# Tuning an antibody Fv against a Saprospiraceae phage protein

The target, a phage protein from a Saprospiraceae bacterium: MKEPKLFEKAIDWAKKKGFSNIKANTEDYETPVKFARDGEEDQPFIPDITATRLGSKNYVEIALKTDDTARRVSKWKLLSTLAAMKSGKLFLLAPKGHKAFTVDLIKKHHINATVESI

The starting antibody Fv: VH: QVQLVQSGAEVKKPGASVKVSCKASGYTFTDYDIHWVRQAPGQGLEWMGTINPKDGNTNYAQKFQGRVSMTRDTSTSTVYMELSSLRYEDTAVYYCARLLSIRVLSTGTPLLAYLDYWGQGTLVTVSS VL: QSVLTQPASVSGSPGQSITISCTGTSSDVLRYSSVSWYQQHPGKAPKLMIYEVNNRASGVSSRFSGSKSGNTASLTISGLQAEDEADYYCFSSLSDTSFVFGGGTKLTVL

Binder residues are marked HC (heavy chain) or LC (light chain) and numbered sequentially along each chain. Unmarked residues belong to the target.

The site includes the stretch from Val33 to Pro44, with a short strand at Phe35, Ala36 and Arg37, and a helix bearing Lys77, Leu78, Thr81, Leu82 and Met85. The third HC binding loop makes most of the starting contacts.

All structures and outcomes here come from computer prediction, with no assay behind them. Each variant is built from and compared with the template, the best design so far.

## 1. HC positions 32 and 100

Problem: Should I expect HC tyrosine 32 to histidine and HC leucine 100 to arginine to leave binding intact, or change it?

Solution: Change it, for the better, the prediction says. HC His32 rests against Asp38 as the tyrosine did. HC Arg100 grazes Arg37 and Asp38, where leucine grazed only Asp38, and HC Ile102 gains contact with Phe35 and Ala36. Both new side chains plausibly suit an acidic neighbor, though neither is tested alone. This becomes the template.

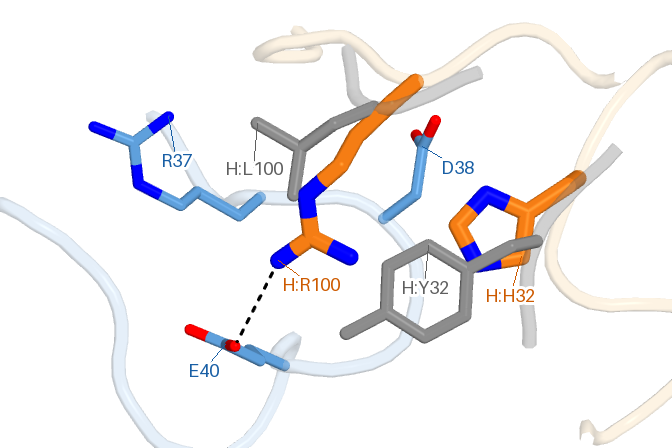
HC tyrosine 32 to histidine and leucine 100 to arginine, with old side chains gray, new ones orange, and the target's Arg37, Asp38 and Glu40 blue. Dashes in these pictures mark polar contacts in a single prediction; some don't hold up in repeat predictions, and the text doesn't count them.

## 2. HC positions 99 and 112

Problem: Does the variant with HC leucine 99 to tyrosine and HC leucine 112 to alanine lose affinity?

Solution: No, predicted affinity is about preserved. HC Tyr99, like leucine, only brushes Asp38. HC Ala112 gives up leucine's packing against Leu78, Thr81, Leu82 and Met85. New bonds from HC His32 and HC Arg100 to Asp38 may compensate. The template stays.

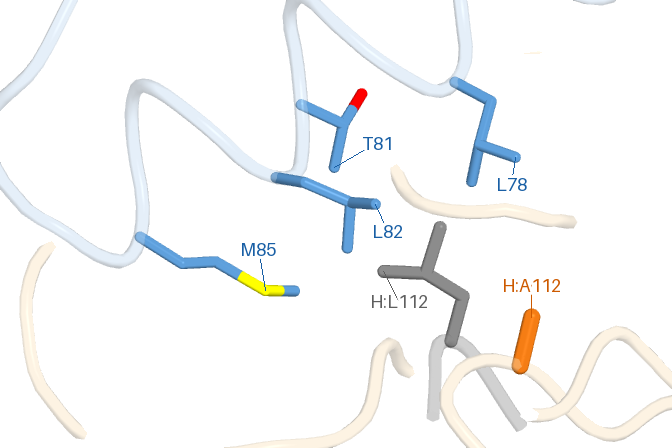
HC leucine 112 to alanine, beside Leu78, Thr81, Leu82 and Met85.

## 3. HC positions 99 and 112

Problem: Do HC leucine 99 to proline and HC leucine 112 to aspartate weaken the interaction?

Solution: Yes, they weaken the modelled interaction. HC Asp112 loses the helix contacts, but so did alanine. The cost may instead come from a charge near a greasy surface, or from HC Pro99 constraining the loop while still skimming Asp38. Neither is kept.

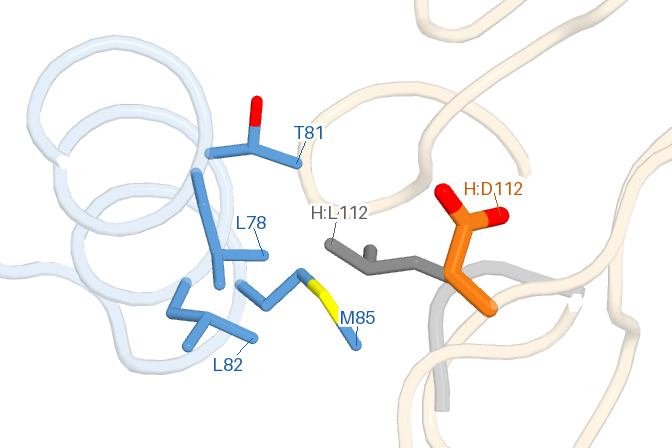
HC leucine 112 to aspartate, beside Leu78, Thr81, Leu82 and Met85.

## 4. HC position 101 and LC position 52

Problem: Is the variant with HC serine 101 to lysine and LC glutamate 52 to aspartate a poorer binder than the template?

Solution: Yes, a poorer binder by prediction. HC Lys101 keeps the backbone hydrogen bonds to Asp38 but trades serine's side-chain bond for packing. The shorter LC Asp52 loses the salt bridge to Arg37, and HC Arg103 switches its own from Asp38 to Glu41. Either mutation could be responsible, and both are dropped.

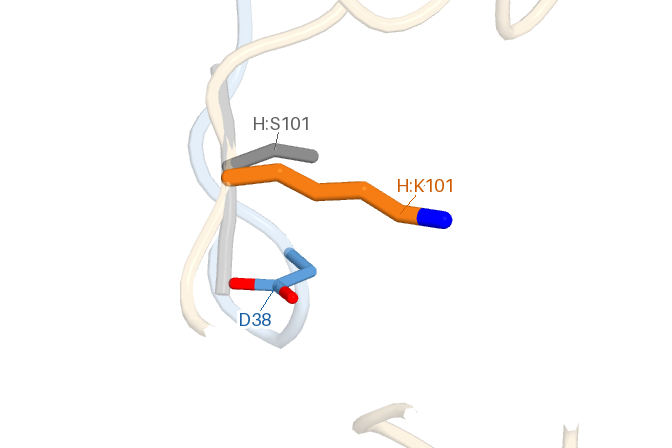
HC serine 101 to lysine, beside Asp38.

## 5. HC positions 32 and 104

Problem: What happens to affinity when HC histidine 32 to lysine and HC valine 104 to phenylalanine are introduced?

Solution: Predicted affinity falls. HC Lys32 only grazes Asp38, despite its complementary charge. HC Phe104 lies against Val33 instead of Phe35, and HC Leu111 also leaves Phe35, suggesting the ring fits poorly. The template stands.

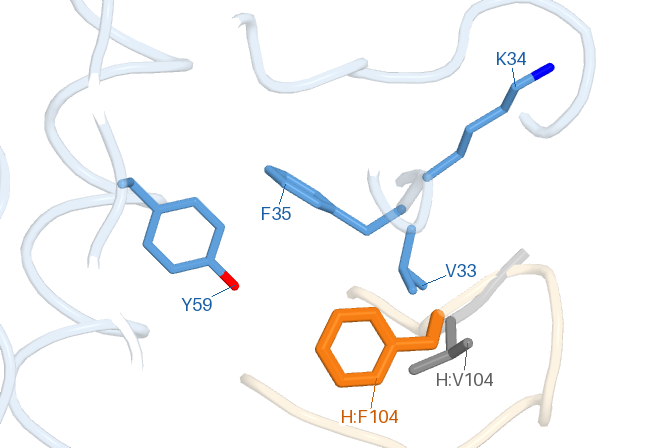
HC valine 104 to phenylalanine, near Val33, Lys34 and Phe35.

## 6. HC position 100 and LC position 32

Problem: Should I expect HC arginine 100 to proline and LC tyrosine 32 to asparagine to leave binding intact, or change it?

Solution: Change it, for the worse, in the model. Both positions lose their light contacts, HC 100 with Arg37 and Asp38, LC 32 with Met85. The binder shifts, HC Ser101 loses its backbone bonds to Asp38, and HC Asp33 approaches that like charge. Proline may distort the loop. The variant is discarded.

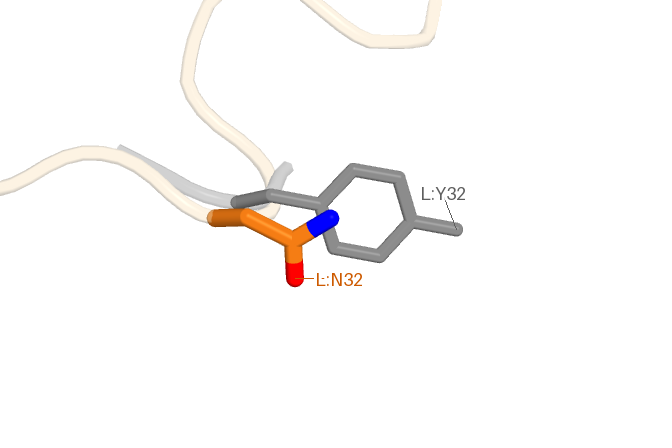
LC tyrosine 32 to asparagine, with the old binder laid onto the new pose and no target residue near enough to draw.

## 7. HC positions 99 and 102

Problem: Does the variant with HC leucine 99 to phenylalanine and HC isoleucine 102 to valine lose affinity?

Solution: No, computed affinity is roughly preserved. HC Phe99 stays marginal beside Asp38. HC Val102 loses Phe35 and Ala36 but holds Arg37 and Leu78, which may be enough. The template is unchanged.

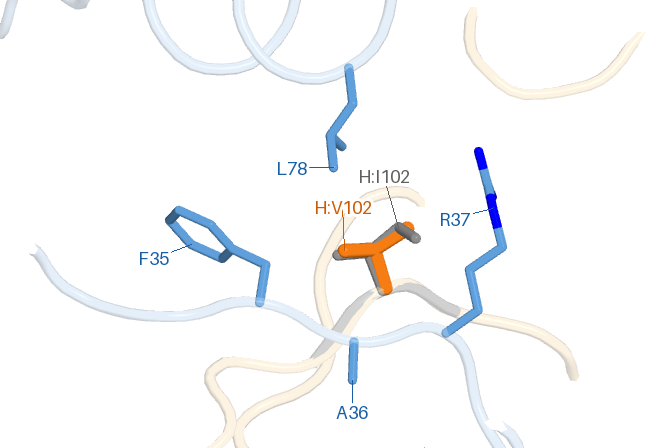
HC isoleucine 102 to valine, among Phe35, Ala36, Arg37 and Leu78.

## 8. HC position 31 and LC position 33

Problem: Do HC aspartate 31 to serine and LC serine 33 to glycine weaken the interaction?

Solution: No, the predicted interaction is essentially unaffected. HC Ser31 skims Asp38 and Gly39, where aspartate packed against Gly39, and LC Gly33 loses a faint contact with Met85. These peripheral contacts seem to matter little. Neither mutation is kept.

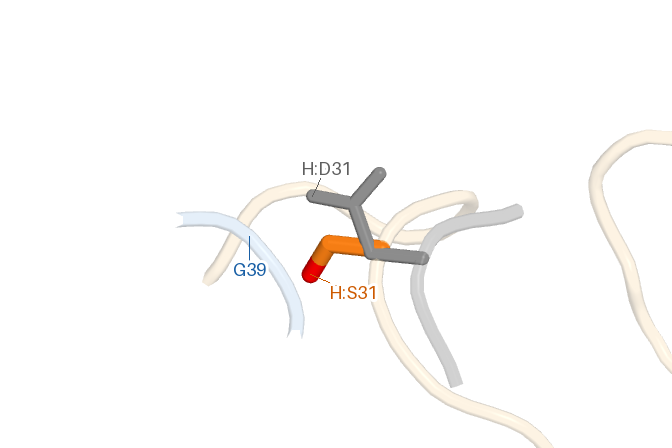
HC aspartate 31 to serine, beside Gly39.

## 9. HC positions 101 and 103

Problem: Is the variant with HC serine 101 to alanine and HC arginine 103 to isoleucine a poorer binder than the template?

Solution: No, it is a better predicted binder. Both positions keep their backbone bonds, HC 101 to Asp38 and HC 103 to Ala36, while losing a side-chain hydrogen bond and a salt bridge to Asp38, respectively. HC His32 and HC Arg100 take over those roles, and HC Leu105 gains Phe35. Isoleucine, branched near its backbone, may favor the extended shape needed for strand pairing. This is the new template.

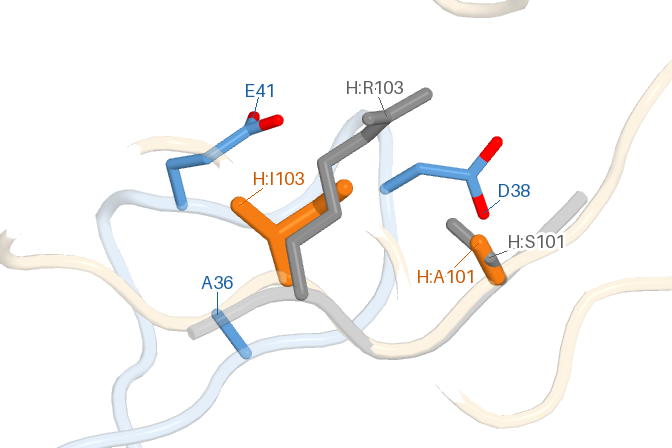
HC arginine 103 to isoleucine and serine 101 to alanine, near Ala36, Asp38 and Glu41.

## 10. LC positions 33 and 57

Problem: What happens to affinity when LC serine 33 to glycine and LC alanine 57 to glutamine are introduced?

Solution: Predicted affinity holds about steady. LC 33 still brushes Met85, and LC 57 has no lasting contact before or after. LC Glu52 loses its salt bridge to Arg37, which suggests that bridge is dispensable. The template stays.

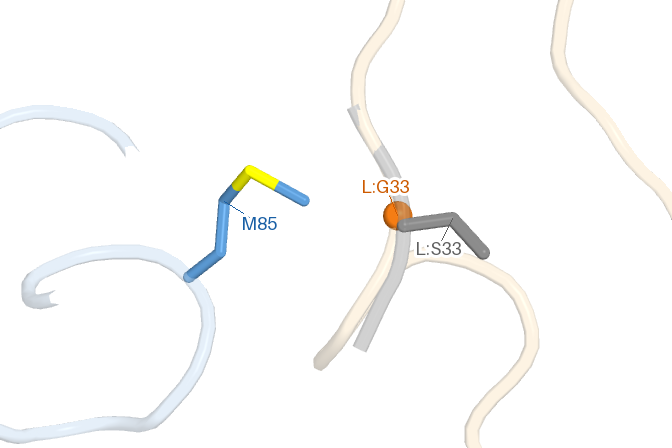
LC serine 33 to glycine, beside Met85.

## 11. HC position 101 and LC position 32

Problem: Should I expect HC alanine 101 to serine and LC tyrosine 32 to aspartate to leave binding intact, or change it?

Solution: Leave it intact, as modelled. HC Ser101 makes the same backbone bonds to Asp38, and LC Asp32 grazes Met85 and Lys86 as tyrosine did. This points toward HC Ile103 as the source of variant 9's gain, though the LC mutation clouds the comparison. The template stands.

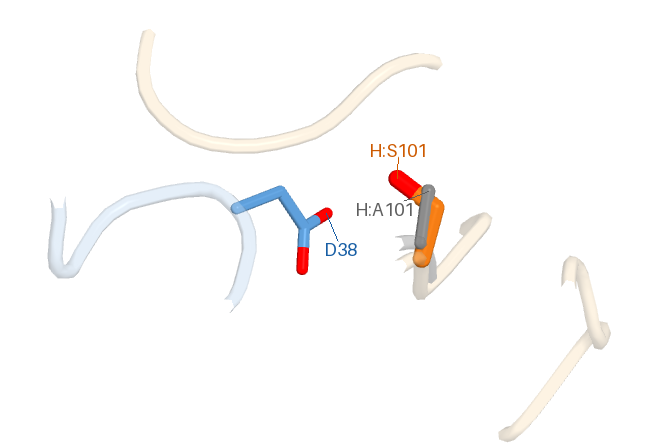
HC alanine 101 to serine, beside Asp38.

## 12. HC positions 104 and 112

Problem: Does the variant with HC valine 104 to threonine and HC leucine 112 to tyrosine lose affinity?

Solution: Yes, much predicted affinity is lost. HC Thr104 resembles valine in shape but is polar, and only skims Phe35, which HC Leu105 also releases. HC Tyr112 adds Leu78 to leucine's helix contacts. Poorer packing around Phe35 or crowding by tyrosine could explain the drop. Both are discarded.

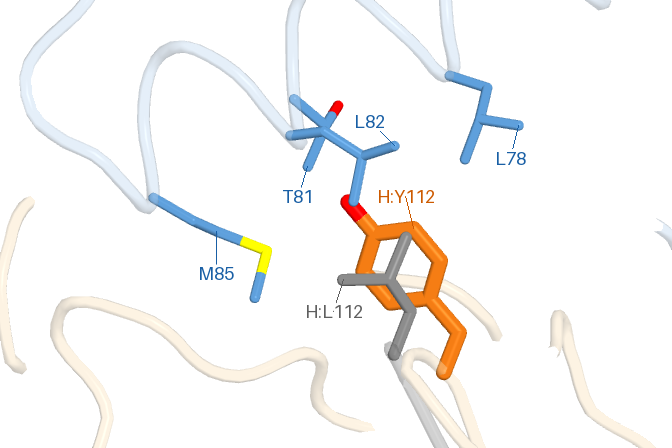
HC leucine 112 to tyrosine, against Leu78, Thr81, Leu82 and Met85.

## 13. HC position 31 and LC position 52

Problem: Do HC aspartate 31 to asparagine and LC glutamate 52 to tryptophan weaken the interaction?

Solution: No, the predicted interaction tightens. HC Asn31 keeps the Gly39 contact while shedding a negative charge near an acidic loop. LC Trp52 exchanges the Arg37 salt bridge for packing against Lys77 and Leu78, whose hydrocarbon portions suit a broad ring. Together they appear to outweigh a new close approach of HC Arg100 to Arg37. Both enter the template.

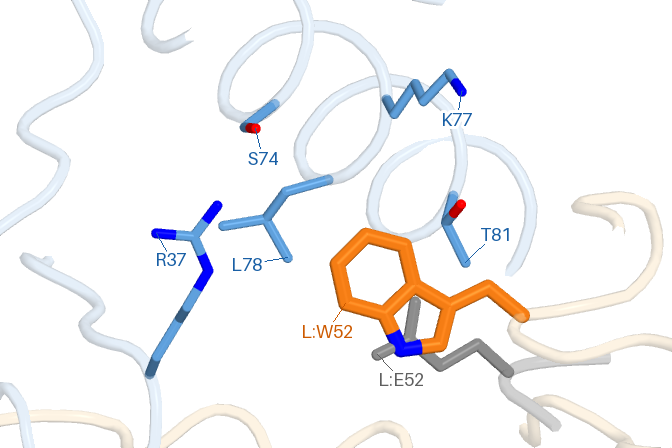
LC glutamate 52 to tryptophan, near Arg37, Lys77 and Leu78.

## 14. HC positions 105 and 112

Problem: Is the variant with HC leucine 105 to tyrosine and HC leucine 112 to isoleucine a poorer binder than the template?

Solution: Yes, a far poorer predicted binder. HC Ile112 keeps leucine's helix contacts. HC Tyr105 retains the backbone bond to Lys34 but loses Phe35 and Ala36, and HC Ile102 and HC Val104 also leave Phe35. The bulky ring is the likelier cause, though it is not isolated. Neither is kept.

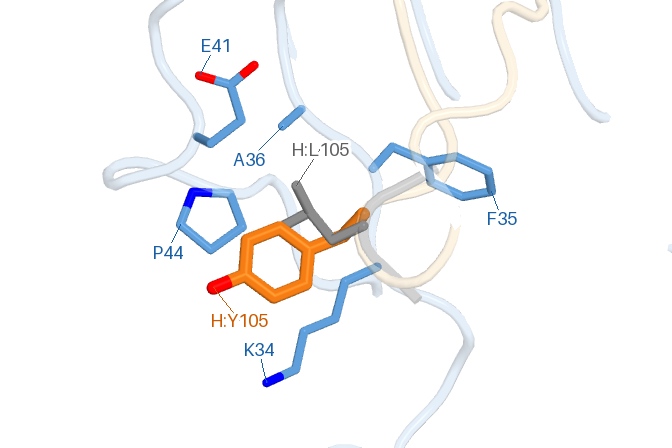
HC leucine 105 to tyrosine, among Lys34, Phe35, Ala36, Glu41 and Pro44.

## 15. HC position 101 and LC position 52

Problem: What happens to affinity when HC alanine 101 to proline and LC tryptophan 52 to glutamate are introduced?

Solution: Predicted affinity falls sharply. HC Pro101, lacking an amide hydrogen, loses one backbone bond to Asp38, and HC His32 and HC Arg100 lose their bonds to it too. LC Glu52 regains Arg37 but surrenders Lys77 and Leu78. Both changes may contribute, and the template stays.

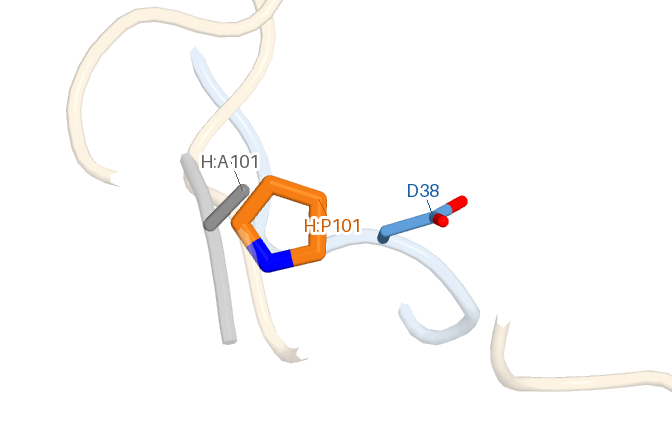
HC alanine 101 to proline, beside Asp38.

## What this target wants

The best design is variant 13, which carries HC Asn31, His32, Arg100, Ala101 and Ile103, plus LC Trp52. It is predicted to bind far better than the start, with a confidently modelled interface.

Its sequence: VH: QVQLVQSGAEVKKPGASVKVSCKASGYTFTNHDIHWVRQAPGQGLEWMGTINPKDGNTNYAQKFQGRVSMTRDTSTSTVYMELSSLRYEDTAVYYCARLRAIIVLSTGTPLLAYLDYWGQGTLVTVSS VL: QSVLTQPASVSGSPGQSITISCTGTSSDVLRYSSVSWYQQHPGKAPKLMIYWVNNRASGVSSRFSGSKSGNTASLTISGLQAEDEADYYCFSSLSDTSFVFGGGTKLTVL

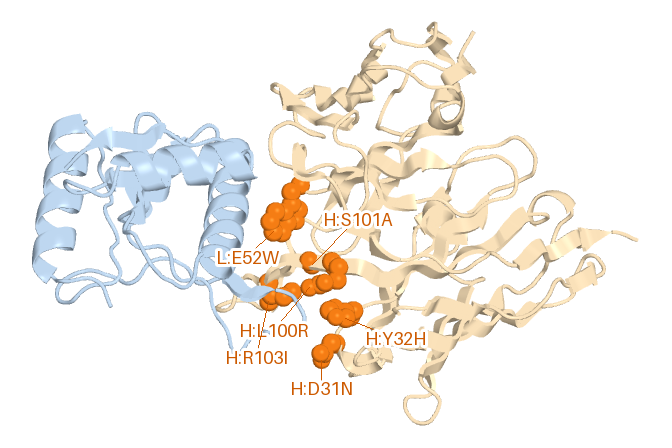
The final complex, with the target pale blue, the binder pale orange, and side chains that differ from the start as orange spheres.

The predictions favor a loop that pairs with the target's backbone, HC 101 with Asp38, HC 103 with Ala36 and HC 105 with Lys34. They favor a small residue at HC 101, isoleucine at HC 103, and HC His32 and HC Arg100 as partners for the Asp38 side chain.

Around Phe35, they favor aliphatic residues: isoleucine or valine at HC 102, valine at HC 104 and leucine at HC 105. On the helix, the favored design sets tryptophan at LC 52 and leucine at HC 112, although alanine there is tolerated in one pairing. HC 31 and LC 32, 33 and 57 appear permissive.

The predictions disfavor variants with proline at HC 99 to 101, lysine at HC 32 or 101, rings at HC 104, 105 or 112, threonine at HC 104, or aspartate at HC 112. Because every variant pairs two mutations, each single-position preference remains an inference.